Mutating a minibinder against a HicA family toxin

The target is a type II toxin-antitoxin system HicA family toxin from Bacillota.

Target sequence: MSQWEKLLQSIRNNPKSVRYDELDKVLRNTGFERKQSGKGSSHYRYVLGTDQIVVPRHGNHVKEVYVKQVIEILSQKGWI

Starting binder sequence: PSIEELLDELERAVRRAGLYQFVFPIRRLRQLLRERRYEEFRARIEEVLRVFERNYGREAESSRRLRRVRELAEEIARRAQ

Predicted structure:
Amino acid sequence: MSQWEKLLQSIRNNPKSVRYDELDKVLRNTGFERKQSGKGSSHYRYVLGTDQIVVPRHGNHVKEVYVKQVIEILSQKGWI
Amino acid sequence: PSIEELLDELERAVRRAGLYQFVFPIRRLRQLLRERRYEEFRARIEEVLRVFERNYGREAESSRRLRRVRELAEEIARRAQ
């Protein structure tokens, strides 16, 4: 199983313990680009074409509800 | 070869190159083709090609496996016009 597949499986199996850098890697590997945020923002905006995904960061982690939303969006749009 | 056959070849090529993040997008392209959603197909193959070029375009100049991925994706995009 590739490192990419292991990363996705880990996130899907344990969405309560997902680091921001792990979710960032998934978004960037599917082609999203992180856009510049305002000073002090804990919300990260990712863009690919007309698609936009916002990721609220909580310390070094992303809360489960947002992890699940990102995974669902990527899956429904056919990126994963 | 048909577009569907080119998509099959493209999926094999991305797996051989270790670009597993493209496997599901390619399967989505096949689904759009079978559902006759040609405008969405055209938009998606162009987007896949753009992502590939941004992330691997320089390396493709010196890698046979990545050049094959590029060639197949470009042919599919051309045929979708």
């Amino acid at each position: 199983m590739s490192q990419w597949e292991k990363l996705l499986q880990s996130i899907r199996n344990n969405p309560k313990s997902v680091r921001y850098d792990e979710l960032d890697k998934v978004l960037r590997n599917t082609g999203f680009e992180r856009k510049q945020s305002g000073k002090g923002s804990s919300h990260y905006r990712y863009v690919l074409g007309t698609d936009q995904i916002v990721v609220p960061r909580h310390g070094n982690h992303v809360k489960e509800v947002y992890v699940k939303q990102v995974i669902e969006i990527l899956s429904q749009k056919g990126w994963i | 070869p048909s577009i569907e056959e080119l998509l099959d070849e493209l999926e094999r090529a991305v797996r051989r190159a270790g670009l597993y993040q493209f496997v599901f997008p390619i399967r989505r392209l096949r689904q759009l083709l079978r559902e006759r959603r040609y405008e969405e197909f055209r938009a998606r193959i162009e987007e896949v090609l753009r992502v590939f070029e941004r992330n691997y375009g320089r390396e493709a100049e010196s890698s046979r496996r990545l050049r094959r991925v590029r060639e197949l994706a470009e042919e599919i995009a051309r045929r979708a016009q």

All structures and outcomes here are computed predictions, untested by experiment.

Step 1. The binder is altered by F24N in helix 2, and its predicted grip tightens greatly. The starting design has no reliable placement on the target, whereas the variant docks with Asn24 grazing target Gly78, Trp79 and Ile80. Such light contact suggests that removing the bulky ring matters more than anything the amide adds. This variant becomes the running best.

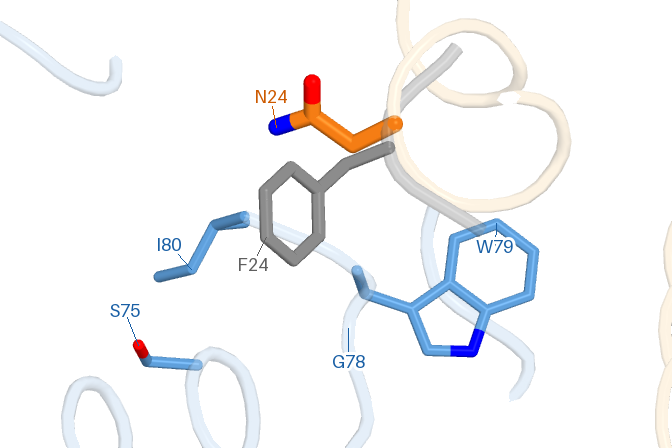
F24N beside target Ser75, Gly78, Trp79 and Ile80, with the old side chain gray, the new one orange and target residues blue. Each close-up shows one of several predicted models, with close polar atoms joined by dashes; the text counts only contacts that most of the models share.

Step 2. Against the running best, Y20H in helix 2 is predicted to be about equivalent. Histidine rests on target Ser2 and Trp4 just as tyrosine does, so either flat ring seems to serve. The mutation is not kept.

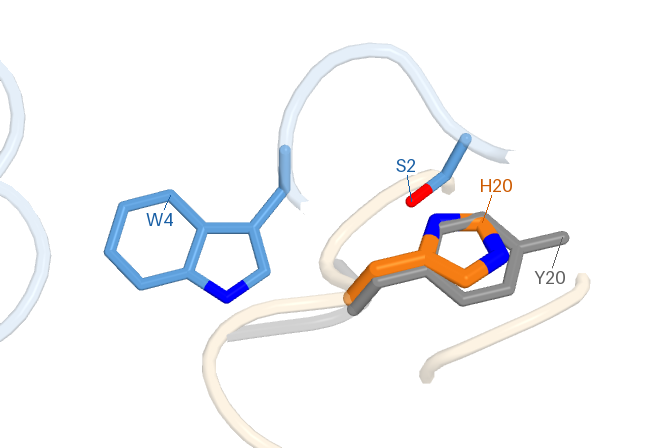
Y20H beside target Ser2 and Trp4.

Step 3. With Q21R in helix 2, predicted binding goes down sharply. Binder Gln21 lies against target Trp4 and hydrogen bonds to target Asn29, but the arginine variant cannot be placed with confidence. A longer, charged side chain may not fit here, and Gln21 stays.

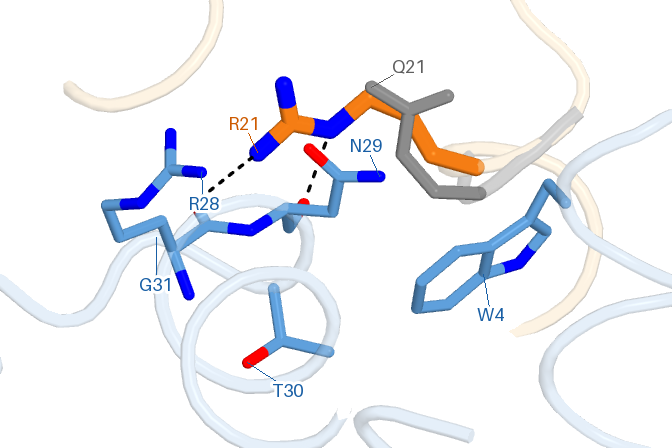
Q21R near target Trp4, Arg28, Asn29, Thr30 and Gly31.

Step 4. Introducing Y20H, N24S and R36G leaves predicted affinity about the same. His20 preserves the contacts with target Ser2 and Trp4, Ser24 settles against target Ile80, and binder loop position 36 has no lasting contact either way. A second small polar residue thus appears acceptable at position 24. The running best is unchanged.

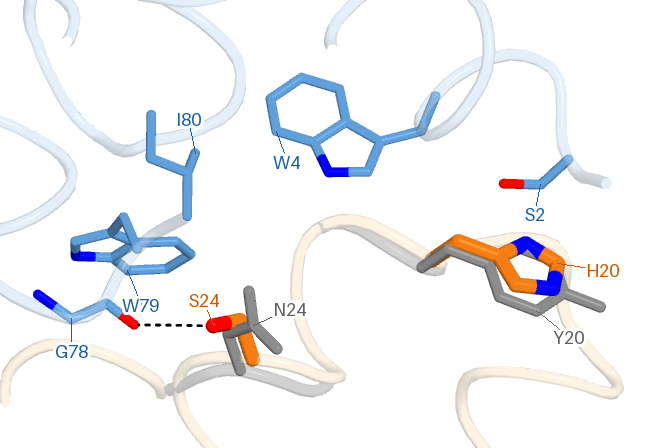
Y20H and N24S with target Ser2, Trp4, Gly78, Trp79 and Ile80.

Step 5. The mutation N55F, in helix 3, greatly loosens the modelled grip. Binder Asn55 hydrogen bonds to the backbone of target Arg28; with phenylalanine, no dependable complex emerges. The ring cannot make that bond and may be too bulky for the site. It is discarded.

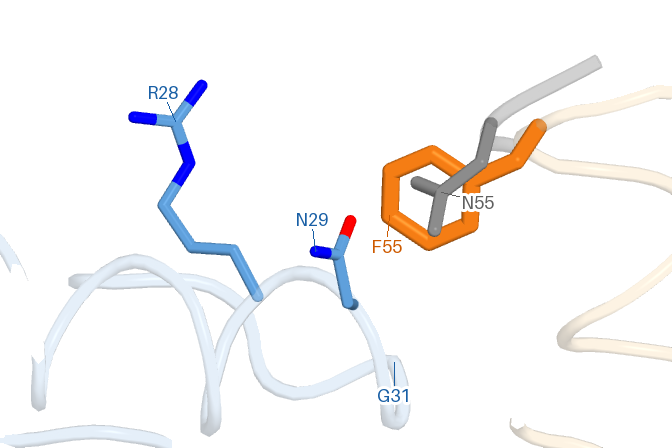
N55F beside target Arg28, Asn29 and Gly31.

Step 6. Compared with the running best, N55L is predicted to bind better. Leucine trades the hydrogen bond to the target Arg28 backbone for packing against target Asn29. That bond is evidently dispensable, which points to size or shape as phenylalanine's problem. Leu55 is carried forward.

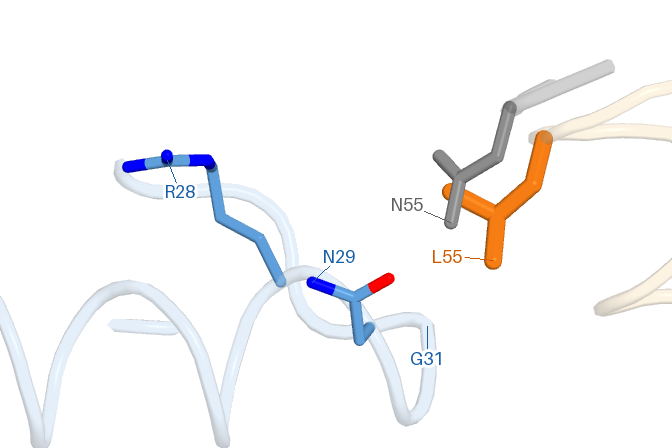
N55L beside target Arg28, Asn29 and Gly31.

Step 7. With F22M and L55M, computed binding falls steeply. Met55 still meets target Asn29, but binder position 22, in helix 2, loses its contact with target Trp79. Binder Glu47 gains contact with that tryptophan and gives up a salt bridge to target Lys77. Lost aromatic packing is a plausible cause, although neither mutation is tested alone. Both are dropped.

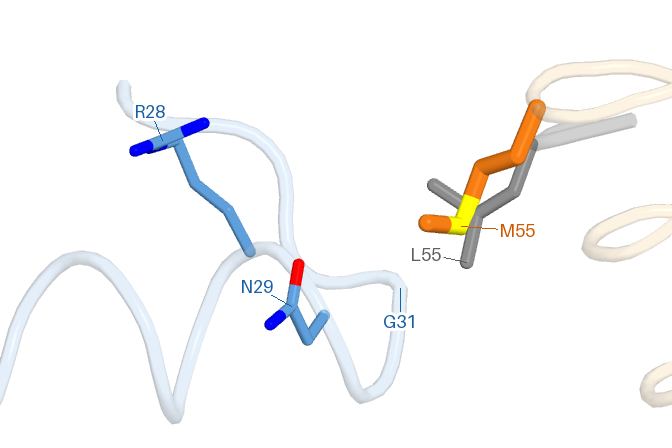
L55M beside target Arg28, Asn29 and Gly31.

Step 8. Introducing R28F and A77Y raises predicted affinity. In helix 2, binder Arg28 has no stable partner, whereas Phe28 lies against target Lys77 and Gly78. Binder Glu47 also gains packing with target Leu48 and a hydrogen bond to target Trp79. Binder position 77, in helix 4, stays off the interface, so the likelier contributor is Phe28, whose ring can cover lysine's hydrocarbon stem and glycine's exposed backbone. Both mutations are kept.

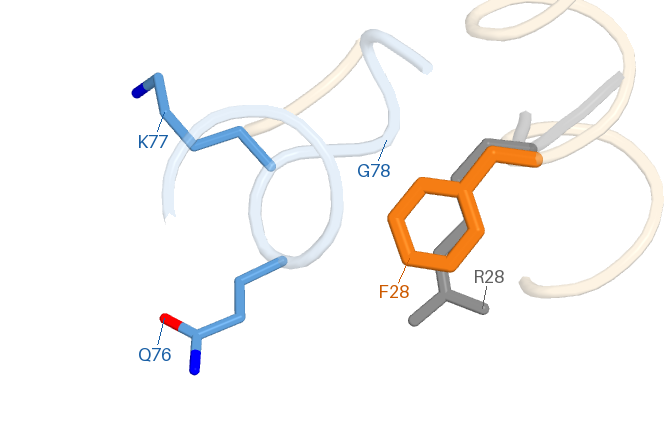
R28F beside target Gln76, Lys77 and Gly78.

Step 9. Set against the running best, R16A, Y20F and I26T together give better predicted binding. Phe20 retains the contacts with target Ser2 and Trp4, so tyrosine's hydroxyl seems unnecessary. Binder positions 16 (helix 1) and 26 (helix 2) make no persistent contact, and binder Arg54 loses its salt bridge to target Glu33. The contacts do not explain the gain. All three mutations are carried forward.

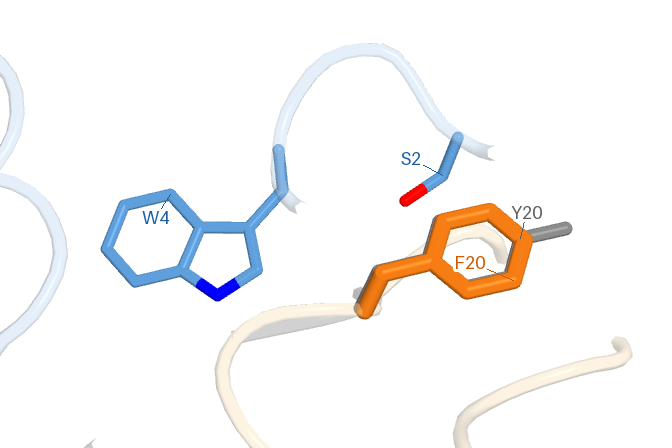
Y20F beside target Ser2 and Trp4.

Step 10. With V51E in helix 3, predicted binding drops sharply. Binder Val51 nestles among target Thr30, Gly31, Leu48 and Trp79, while the variant finds no convincing position. Burying a carboxylate in this largely nonpolar patch is probably costly, and valine stays.

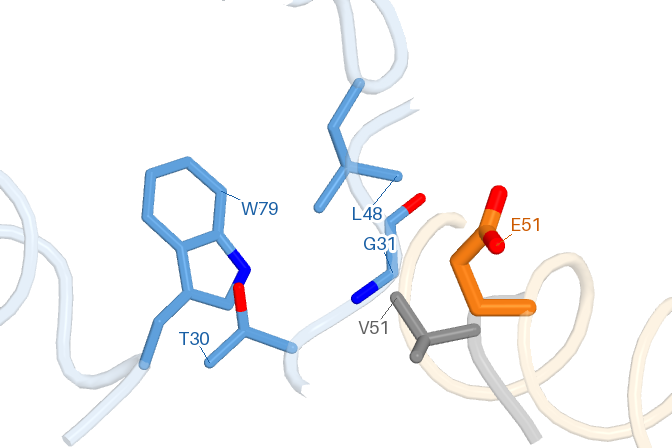
V51E among target Thr30, Gly31, Leu48 and Trp79.

Step 11. Introducing Q31R, Y56Q and E74R lowers predicted affinity. Binder position 56, in helix 3, loses a glancing contact with target Asn29, while positions 31 and 74 remain off the interface. Binder Gln21 loses its hydrogen bond to the target Asn29 backbone, and binder Phe22 leaves target Trp79. Binder Arg44 and Glu47 now reach that tryptophan, and Arg44 bonds to the target Lys77 backbone, apparently without compensating. The set is discarded.

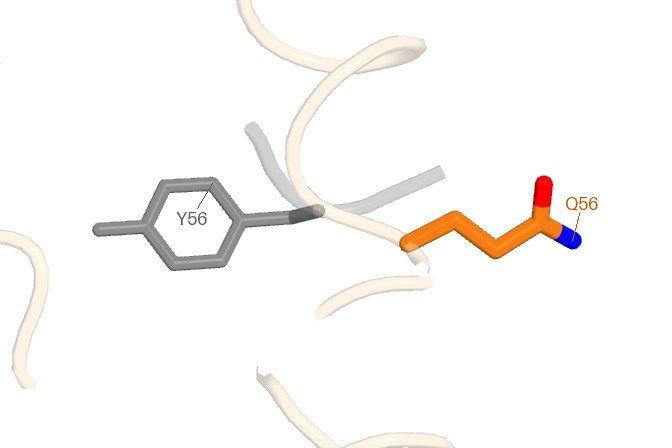
Y56Q, with the old binder laid onto the new pose and no target residue near enough to draw.

Step 12. Altering the binder by F20Y, F22I and L55D greatly weakens its expected grip. No reliable complex remains to support the former contacts of Phe20 with target Ser2 and Trp4, Phe22 with target Trp79, and Leu55 with target Asn29. Earlier designs tolerate Tyr20, so suspicion falls on the lost ring at 22 or the new charge at 55. None is kept.

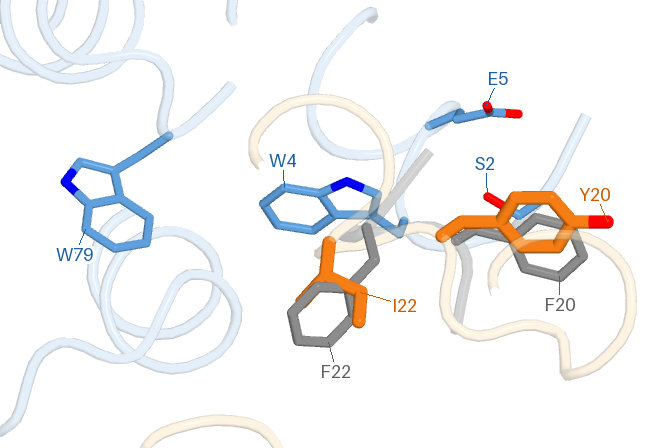
F20Y and F22I with target Ser2, Trp4, Glu5 and Trp79.

Step 13. Relative to the running best, F20S, N24L and V51Y are predicted to be far worse, and the binder's placement becomes uncertain. Serine removes the ring beside target Trp4, leucine puts a nonpolar group by target Ile80, and tyrosine may overfill valine's site at target Leu48 and Trp79. Any of these could be responsible, and all are dropped.

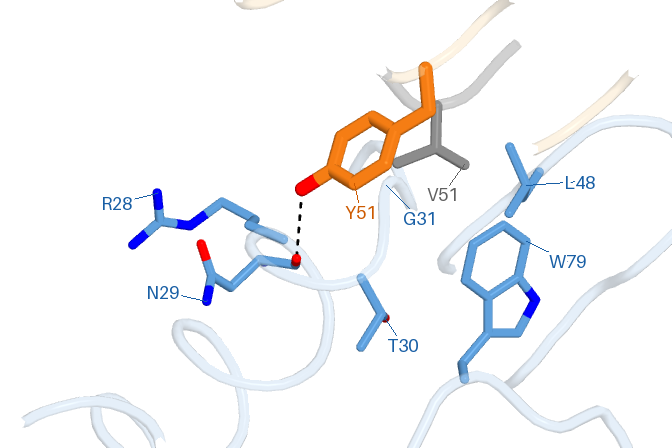
V51Y among target Arg28, Asn29, Thr30, Gly31, Leu48 and Trp79.

Step 14. With L19V, R44K and Y56Q, predicted binding goes up. In helix 3, Arg44 sits near the like charge of target Lys77, whereas Lys44 hydrogen bonds to that residue's backbone and leans on target Trp79. Binder loop position 19 has no lasting contact, and position 56 stops brushing target Asn29. Binder Arg54 regains its salt bridge to target Glu33, Glu47 trades its bridge to target Lys77 for contact with Trp79, and Gln21 loses its bond to target Asn29. Lys44 may help, but similar contacts accompany a loss in step 11, so credit is uncertain. All three are kept.

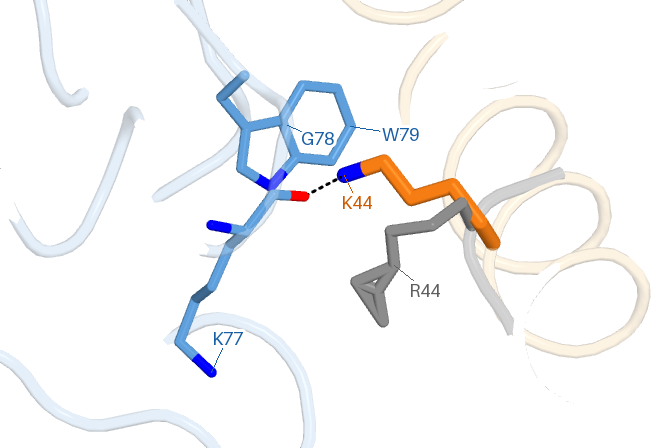
R44K beside target Lys77, Gly78 and Trp79.

Step 15. Introducing N24I, F28K and V51I greatly lowers computed affinity and leaves no trustworthy docking. Isoleucine may crowd target Ile80 where Asn24 fits, or target Gly31, Leu48 and Trp79 where Val51 fits. Lys28 would put a positive charge beside target Lys77. These effects cannot be separated, and the running best stands.

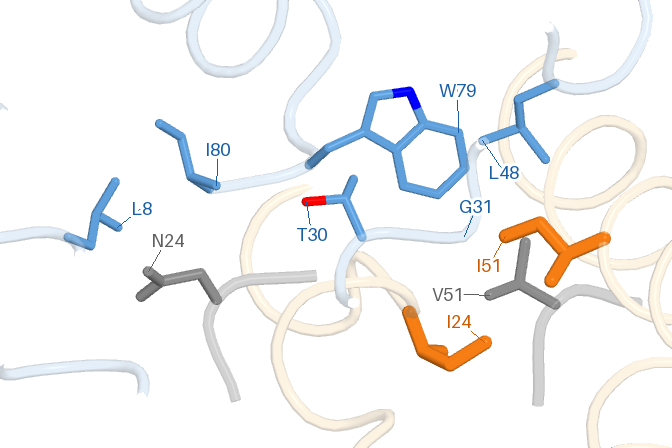
V51I and N24I with target Leu8, Thr30, Gly31, Leu48, Trp79 and Ile80.

Step 16. The binder is altered by Q21N, N24D and K44V, and its modelled grip becomes far looser, with no settled placement. Shorter side chains at 21 and 44 may fail to reach target Trp4 and Lys77 respectively, while Asp24 would bring charge against nonpolar target Ile80. None is retained.

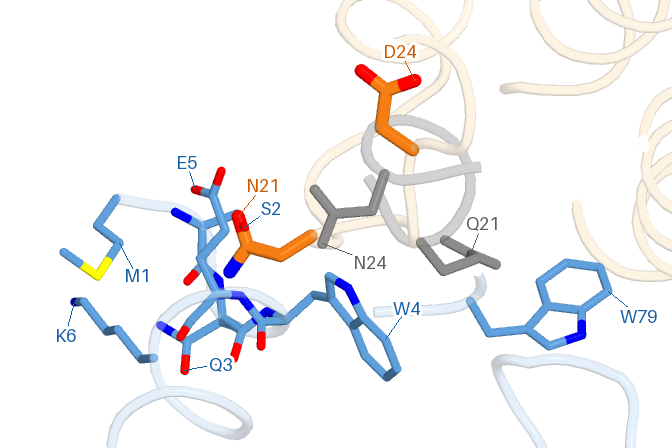
Q21N and N24D, laid onto the earlier design's pose, near target Met1 through Lys6 and Trp79.

Step 17. Against the running best, F28V is predicted to bind far worse. Valine touches target Gly78 but no longer Lys77. Binder Lys44 and Val48 also lose target Trp79, and binder Glu47 loses target Leu48. This single mutation suggests that the ring helps seat the neighboring helix too. Phe28 stays.

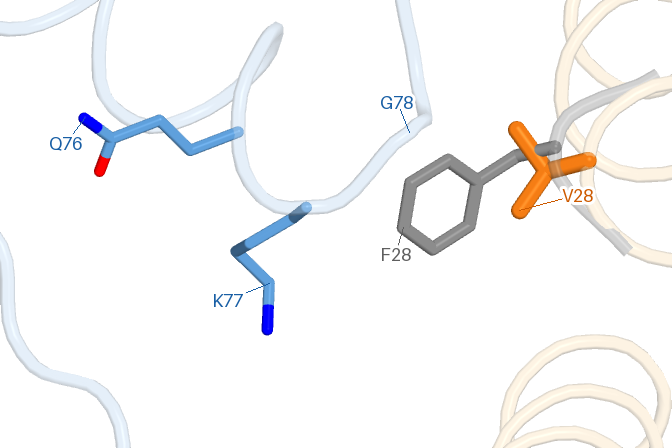
F28V beside target Gln76, Lys77 and Gly78.

Step 18. With F28L, E47L and R54H, expected binding falls steeply, and the complex is no longer well defined. Beforehand, Phe28 covers target Lys77 and Gly78, Glu47 lies against target Leu48 and Trp79, and Arg54 bonds to the target Gly31 backbone and pairs with Glu33. Disturbing these contacts presumably outweighs any relief of repulsion between binder Glu47 and target Asp51. The set is rejected.

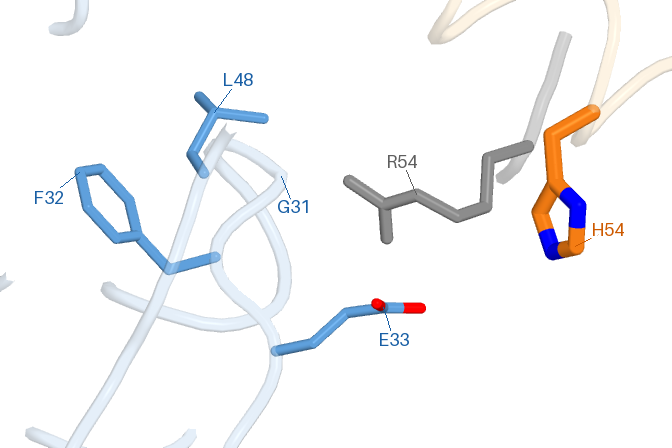
R54H, laid onto the earlier design's pose, near target Gly31, Phe32, Glu33 and Leu48.

Step 19. Introducing V48A and L55F, both in helix 3, greatly lowers predicted affinity. Val48 rests against target Trp79, which alanine scarcely reaches. Phe55 keeps leucine's contact with target Asn29, although step 5 suggests the ring is unwelcome there. Either mutation may contribute, and neither is kept.

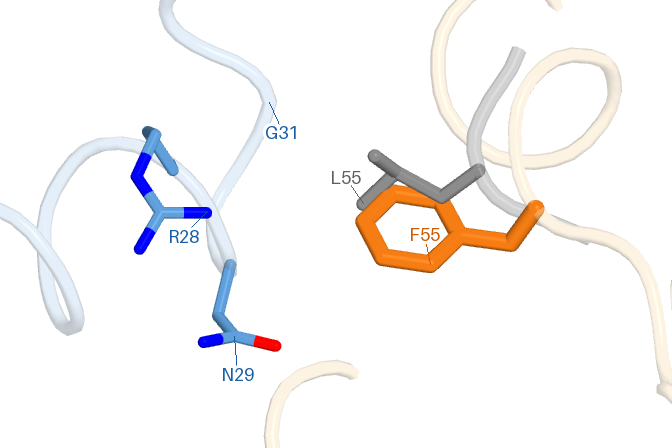
L55F beside target Arg28, Asn29 and Gly31.

The overall best is the design from step 14, which has a confidently modelled interface and is predicted to bind far better than the start. It carries R16A, L19V, Y20F, F24N, I26T, R28F, R44K, N55L, Y56Q and A77Y.

Final sequence: PSIEELLDELERAVRAAGVFQFVNPTRFLRQLLRERRYEEFRAKIEEVLRVFERLQGREAESSRRLRRVRELAEEIYRRAQ

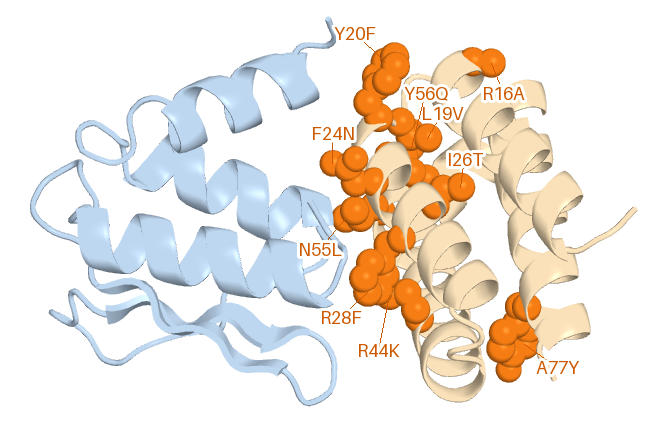
The final complex, with the target pale blue, the binder pale orange and side chains that differ from the start as orange spheres.

The predictions favor a binder whose helices 2 and 3 gather around target Trp79, using Pro25, Lys44, Glu47, Val48 and Val51. On helix 2, they favor a ring at 20 and glutamine at 21 against target Trp4, a small neutral polar residue at 24 beside target Ile80, and phenylalanine at 28 over target Lys77 and Gly78. On helix 3, they favor compact valines at 48 and 51, leucine at 55 against target Asn29 and, less certainly, lysine at 44 for the target Lys77 backbone and arginine at 54 for target Gly31 and Glu33.

Single mutations argue against arginine at binder position 21, phenylalanine at 24 or 55, valine at 28 and glutamate at 51. Replacing Phe22, shrinking Val48 and enlarging Val51 also look unfavorable, although that evidence comes only from combined mutations.